The starting design is a 74-residue minibinder whose two helices lie against a patch of loops and short helical stretches on a tetrapod phospholipase A2.

Target sequence: MAPTLLRLLALALALSQGSCTEAQLDELIRLHTFTHGLANFSSYGCHCGPGTQGAPMDKIDKCCHSHDCCYNKAQVFGCTPGSHTYRYLNLGTKVKCVKTRDRCEKMTCECDNKMAKCFRKYLPMYNPQLQSFTEAPCYGPRPFC

Starting design: MSPEEIAYLKRRAKEFHEQMVPLLSIIQALHAQLKKSSSKKERARLERQIREYMRRYHEAFAKLEAVQEKLDAQ

Predicted structure:
Amino acid sequence: MAPTLLRLLALALALSQGSCTEAQLDELIRLHTFTHGLANFSSYGCHCGPGTQGAPMDKIDKCCHSHDCCYNKAQVFGCTPGSHTYRYLNLGTKVKCVKTRDRCEKMTCECDNKMAKCFRKYLPMYNPQLQSFTEAPCYGPRPFC
Amino acid sequence: MSPEEIAYLKRRAKEFHEQMVPLLSIIQALHAQLKKSSSKKERARLERQIREYMRRYHEAFAKLEAVQEKLDAQ
Repeated sequence: MAPTLLRLLALALALSQGSCTEAQLDELIRLHTFTHGLANFSSYGCHCGPGTQGAPMDKIDKCCHSHDCCYNKAQVFGCTPGSHTYRYLNLGTKVKCVKTRDRCEKMTCECDNKMAKCFRKYLPMYNPQLQSFTEAPCYGPRPFC
Repeated sequence: MSPEEIAYLKRRAKEFHEQMVPLLSIIQALHAQLKKSSSKKERARLERQIREYMRRYHEAFAKLEAVQEKLDAQ
């Protein structure tokens, strides 16, 4: 096997891993909530998506704040949660992270799965007015982790 | 907790959630007006109104959370 082919294979795996992390989160949300996944939650309230300021606007927004905290904890352990791929089992209304020796894959999967379960629990209180909420009205103290 | 207490708490949670929805509509309407305003006096008035309605919104949300904590503890 030529060294160039091994480098191309390694590069392809790295790119798939980055692409897979968005797809895996999107799928977990879809499996738990039966919604359009990230499209419904990627810019929701003050904490779902890029926003990290202010008091959470509702329980769904708190799910996202908790997810931010979960990722921060993984980062303290030296993980890069947005870059880790993981495997999970769809058992109907339950989704389980597959056992792994990789702590970072385990922590990332648990963070994502916990947020998706949190969304399912509070989905009846989902407010479409928060789906594309701007940061300008995000007042109040940001909760600690 | 009894089934009656659970039903009562679920009704309370729904009531607080229903208070939050129209408050958010008001906040968003005021925010839309703020984005159109160039007057410093008018912008300051709108910002005060938004902060007051946000306070009422978060007060209702805190009450909803207190009820949800009781429901989650069962």

Every structure and binding outcome here is computed rather than measured. Binder helix 1 runs along target Met125, Gln129, Leu130, Phe133 and Pro137. Helix 2 covers target Met57 and Tyr139 and forms salt bridges with Lys59, Lys62 and Lys121. Each mutant is built on, and compared with, the best design so far, called the incumbent.

## Mutant 1: L24I

Binder Leu24, in helix 1, rests against target Gln129, Leu130 and Phe133. The prediction for L24I is probably no real difference in affinity. Isoleucine loses Phe133, and binder Asp72 loses its salt bridge to target Lys121, but the remaining packing apparently suffices. The starting design stays.

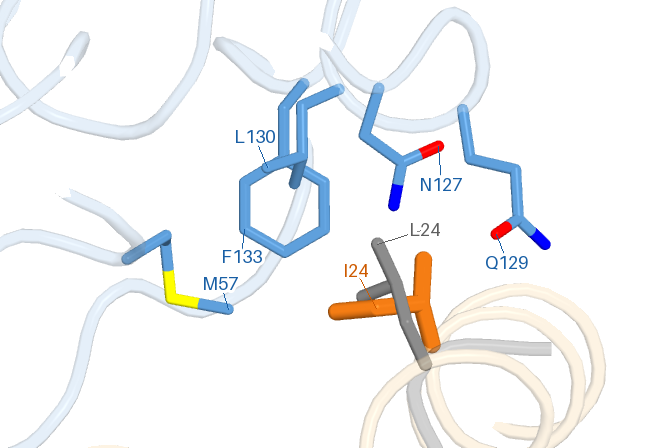
L24I, with the old side chain gray, the new one orange, and target residues including Gln129, Leu130 and Phe133 blue. These views use one predicted model apiece and draw its polar contacts as dashes; some don't hold up in repeat predictions, and the text doesn't count them.

## Mutant 2: K14Q+M54W

Binder Lys14 has no steady target contact, while Met54 in helix 2 lies against target Met57 and Tyr139. With K14Q+M54W introduced, binding is predicted to improve. Binder Gln14 grazes target Pro124, and Trp54 keeps methionine's partners. Its broader surface may outweigh a lost hydrogen bond between binder Gln28 and the target backbone, though neither mutation is isolated. Both are carried forward.

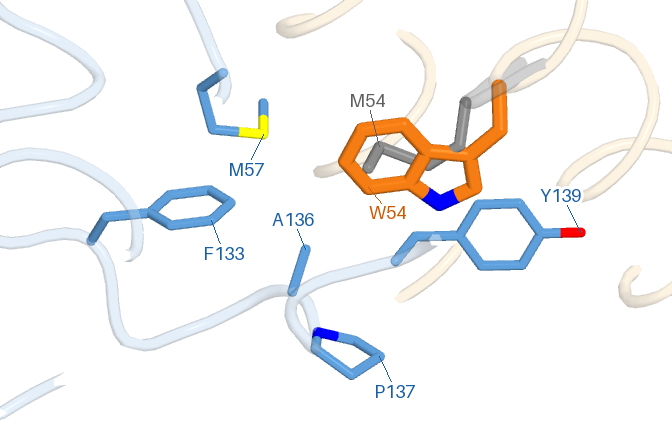
M54W beside target Met57 and Tyr139.

## Mutant 3: H31K+K70E

Binder His31 meets target Ala136 and Pro137; binder Lys70 has no steady partner. Probably, H31K+K70E leaves the binder holding far less tightly in the model. Lys31 trades the ring's packing for a hydrogen bond to the backbone of target Glu135, plausibly a poor exchange. Binder Glu70 stays off the interface, but its reversed charge could contribute.

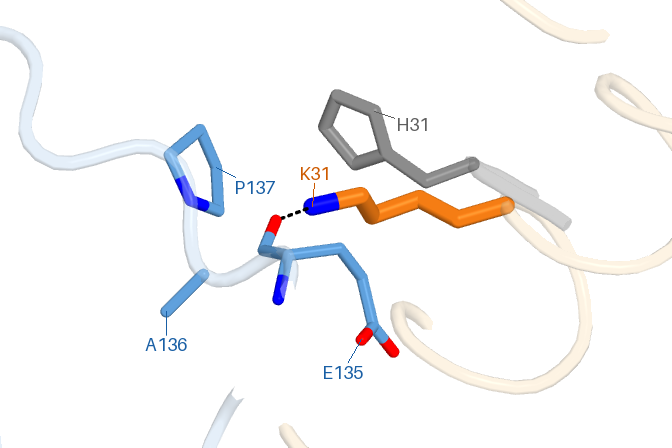
H31K near target Glu135, Ala136 and Pro137.

## Mutant 4: Q28L

In the incumbent, Gln28 only brushes target Gln129 and Phe133. The Q28L variant looks like a better binder in the prediction. Leucine settles against Phe133, likely suiting that aromatic ring better than an underused amide. Binder Leu24 gives up Phe133, while binder Lys35 gains a salt bridge to target Glu135. Q28L is kept.

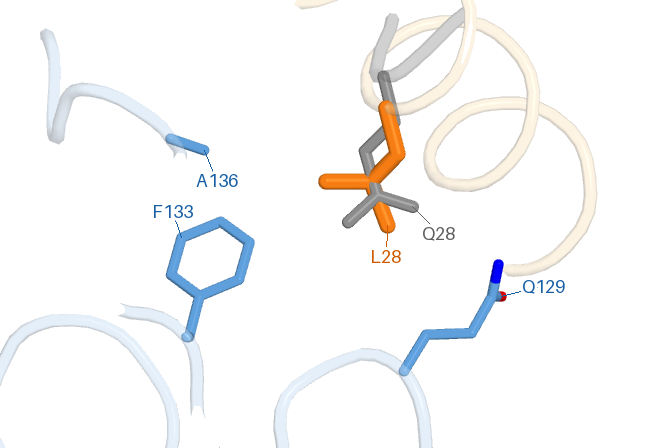
Q28L beside target Gln129 and Phe133.

## Mutant 5: K35R

Binder Lys35 pairs with target Glu135. Predicted binding after K35R is about the same. Arginine hydrogen-bonds to the glutamate's backbone instead, and binder Leu28 loses target Phe133. The salt bridge seems replaceable, but the incumbent stands.

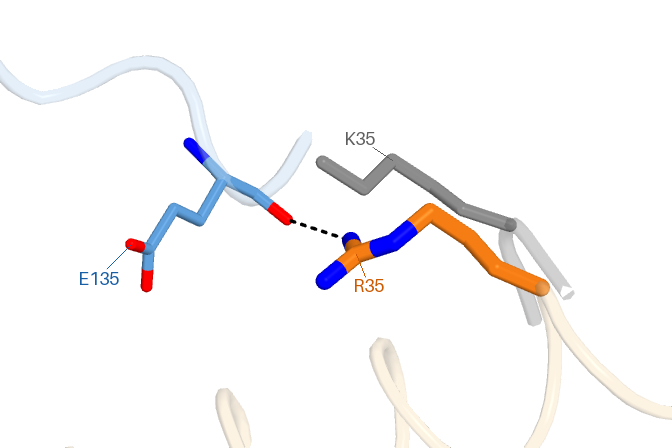
K35R beside target Glu135.

## Mutant 6: Y57I

Binder Tyr57, in helix 2, presses against target Met57 and hydrogen-bonds to its backbone. Y57I reads as a probable large loss in predicted affinity. No reliable placement emerges, perhaps because isoleucine has neither the ring's reach nor its hydroxyl.

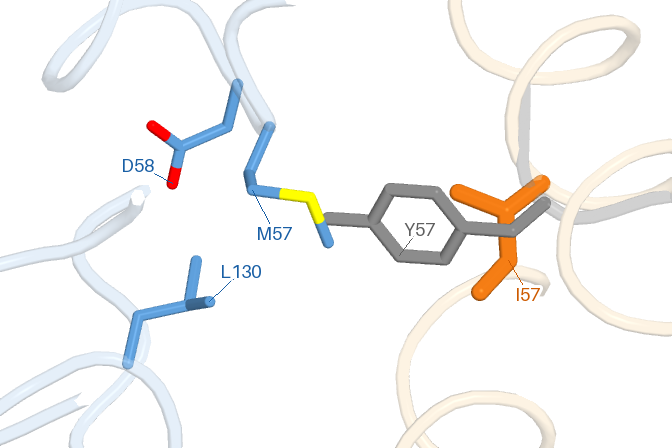
Y57I laid onto the earlier design's pose, near target Met57, Asp58 and Leu130.

## Mutant 7: V21Y+E65I

Binder Val21 skims target Asn127 and Gln129, while binder Glu65 packs and forms salt bridges with target Lys59 and Lys62. If V21Y+E65I is introduced, binding is expected to weaken sharply. The bound arrangement is uncertain. Lost charge pairing, crowding by tyrosine, or both could be responsible.

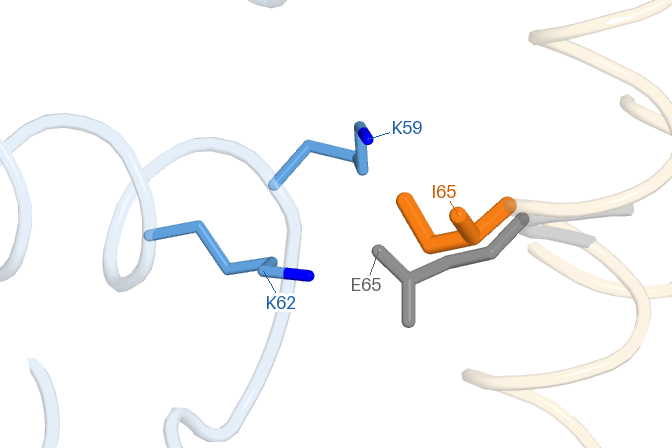
E65I overlaid on the earlier pose, beside target Lys59 and Lys62.

## Mutant 8: W54M+Y57I

Binder Trp54 covers target Met57 and Tyr139, and binder Tyr57 grips that same methionine. W54M+Y57I probably leaves modelled binding far weaker. The complex has no dependable pose. Y57I does this alone, so the effect of restoring methionine cannot be judged.

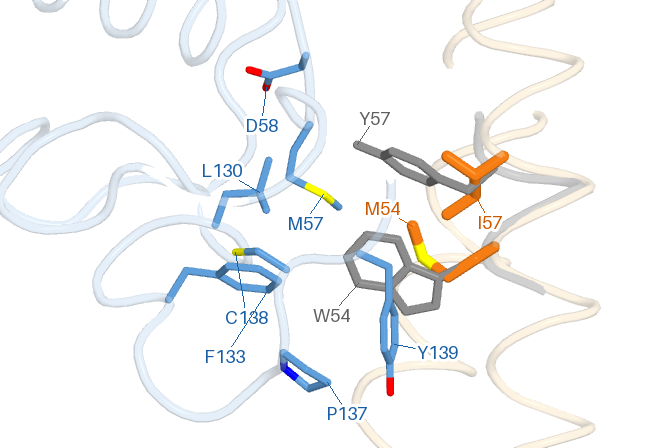
W54M+Y57I overlaid on the earlier pose, near target Met57 and Tyr139.

## Mutant 9: S25A

Binder Ser25, in helix 1, hydrogen-bonds to target Gln129. As modelled, S25A looks neither better nor worse than the incumbent. Alanine makes only glancing contact, suggesting that the bond adds little over hydrogen bonding to water. Serine stays.

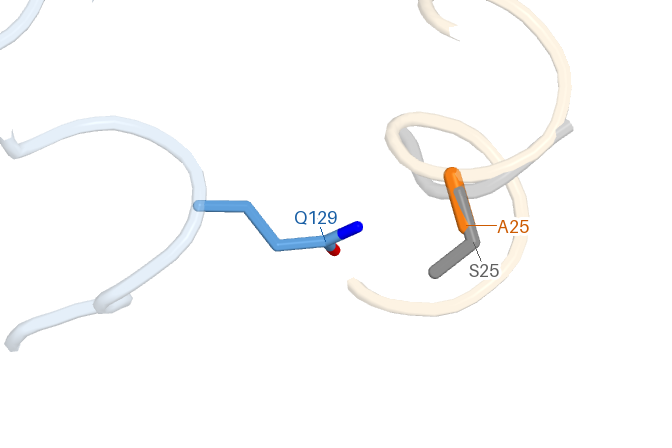
S25A beside target Gln129.

## Mutant 10: W54I

Binder Trp54 spans target Met57 and Tyr139. Computed binding after W54I is essentially unchanged. Isoleucine retains only Tyr139, so a hydrophobic side chain without a ring appears adequate here. The incumbent keeps tryptophan.

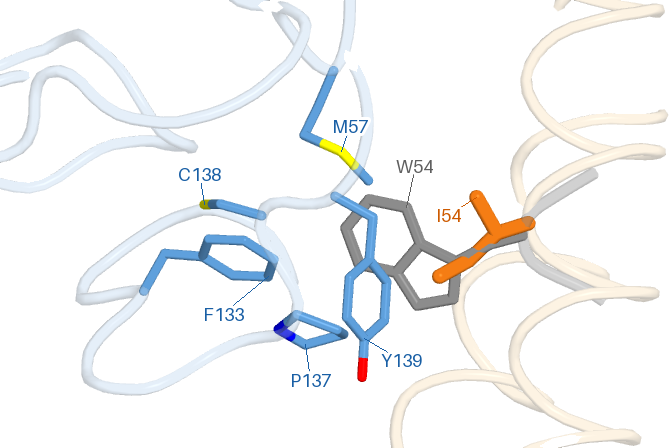
W54I near target Met57 and Tyr139.

## Mutant 11: L24V

Binder Leu24 now rests on target Leu130. The prediction for L24V is a probable loss in affinity. Valine touches target Gln129 and Leu130, as the tolerated isoleucine does, so contacts alone do not explain the result. Being smaller, it may fill the space less well.

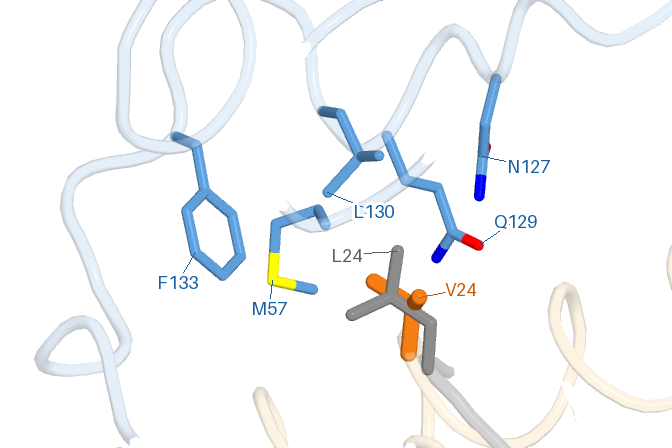
L24V near target Gln129, Leu130 and Phe133.

## Mutant 12: H17F

Binder His17, in helix 1, lies against target Met125. With H17F, binding is expected to stay about the same. Phenylalanine keeps the contact, suggesting that either ring serves. Binder Leu24 regains target Phe133 while binder Leu64 loses target Lys59. Histidine is retained.

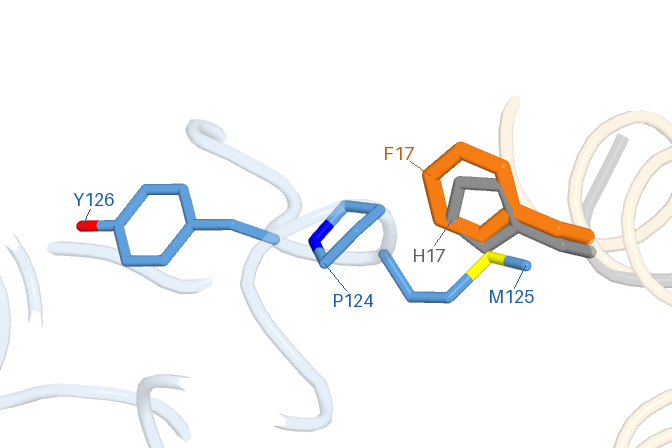
H17F beside target Pro124, Met125 and Tyr126.

## Mutant 13: Y57F

Binder Tyr57 offers target Met57 both packing and a backbone hydrogen bond. Probably, Y57F leaves the binder attached less tightly in the model. Phenylalanine preserves the packing but lacks the hydroxyl, pointing to a useful hydrogen bond. The loss is milder than with isoleucine, so the ring likely matters too.

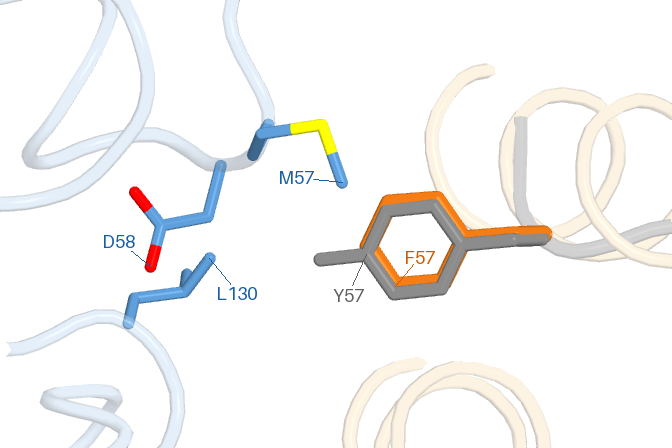
Y57F near target Met57, Asp58 and Leu130.

## Mutant 14: F61H

Binder Phe61, in helix 2, nestles among target Met57, Asp58, Lys59 and Lys62. The F61H variant looks like a far worse binder than the incumbent in the prediction. Histidine holds only Asp58, and binder Leu64 and Glu65 lose packing against target Lys59 and Lys62, respectively. A smaller, polar ring probably cannot cover the methionine and the nonpolar stems of the lysines.

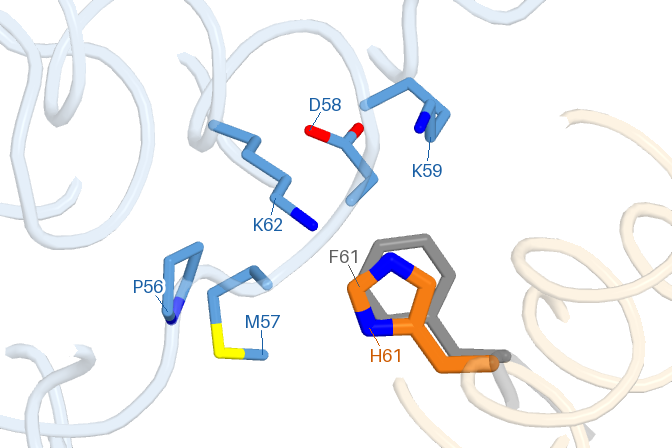
F61H among target Met57, Asp58, Lys59 and Lys62.

## Mutant 15: Y57F+E65Q

Binder Tyr57 bonds to the backbone of target Met57, and binder Glu65 pairs with target Lys59 and Lys62. Predicted binding after Y57F+E65Q is far weaker. No convincing bound arrangement appears. The drop exceeds that of Y57F alone, suggesting that glutamate's charge matters, at least once the hydroxyl is gone.

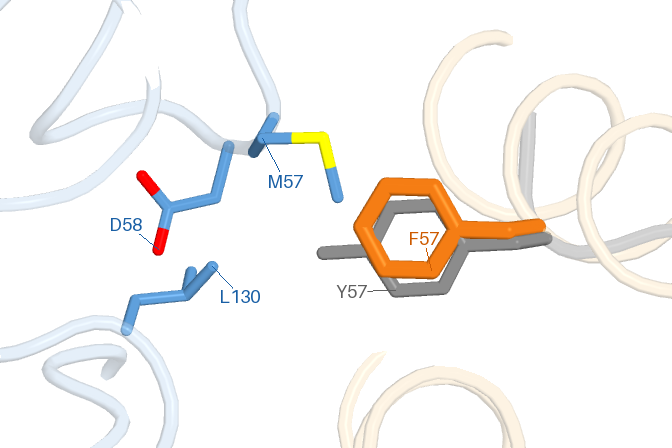
Y57F overlaid on the earlier pose, near target Met57 and Asp58.

## Mutant 16: A13R

Binder Ala13, in helix 1, scarcely reaches target Met125. A13R reads as a probable gain in predicted affinity. Arginine lies against the methionine without forming a salt bridge, so the benefit likely comes from the packing of its long side chain. A13R joins the incumbent.

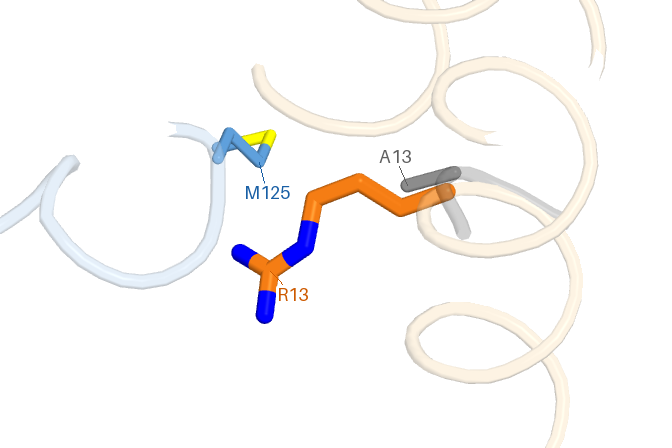
A13R beside target Met125.

## Mutant 17: L24Q+D72M

Binder Leu24 contacts target Leu130, and binder Asp72 forms a salt bridge with target Lys121. If L24Q+D72M is introduced, binding is predicted to weaken greatly. The binder cannot be placed with confidence. A polar amide at a hydrophobic contact and a missing charge are both plausible causes.

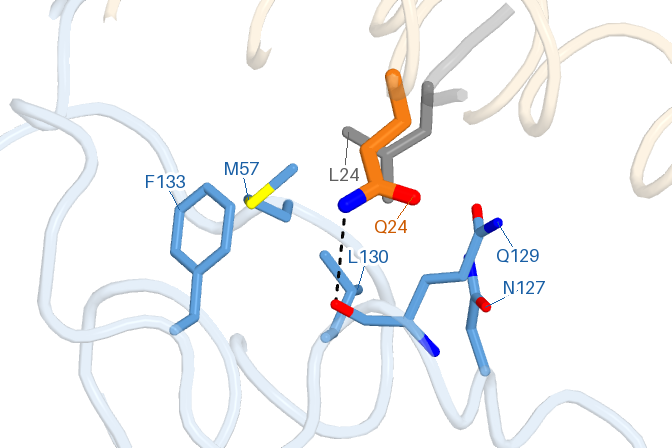
L24Q overlaid on the earlier pose, near target Leu130 and Phe133.

## The best design and what the target favors

The best design carries A13R+K14Q+Q28L+M54W. It ranks far above the start in predicted binding, and its interface is modelled with confidence.

Final design: MSPEEIAYLKRRRQEFHEQMVPLLSIILALHAQLKKSSSKKERARLERQIREYWRRYHEAFAKLEAVQEKLDAQ

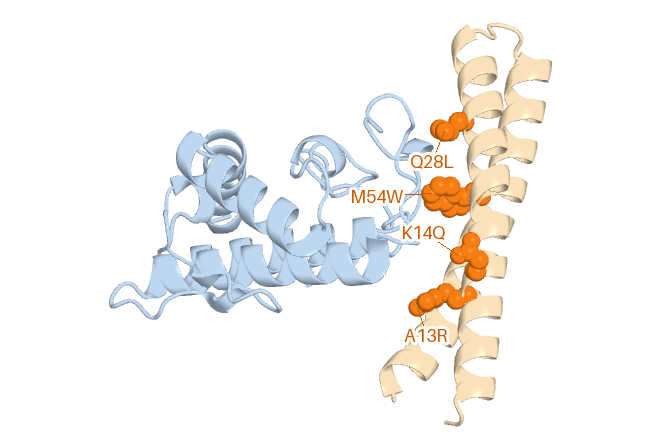
The final complex, with the target pale blue, the binder pale orange and side chains that differ from the start as orange spheres.

On binder helix 2, the predictions favor tyrosine at 57 to bond with the backbone of target Met57, and phenylalanine at 61 to cover that residue and its neighbors. Glutamate at 65 appears to suit target Lys59 and Lys62, although that evidence comes from paired mutations. Binder position 54 accepts tryptophan or isoleucine against target Tyr139.

On helix 1, they favor nonpolar packing: arginine's long chain at 13 against target Met125, leucine or isoleucine at 24 against target Leu130, and leucine at 28 against target Phe133. Binder positions 17, 25 and 35 tolerate the substitutions tried.

The predictions argue against removing the hydroxyl or ring at binder position 57, placing histidine at 61, or shrinking 24 to valine. Less certainly, they also disfavor a neutral residue at 65, a polar one at 24, and lysine at 31.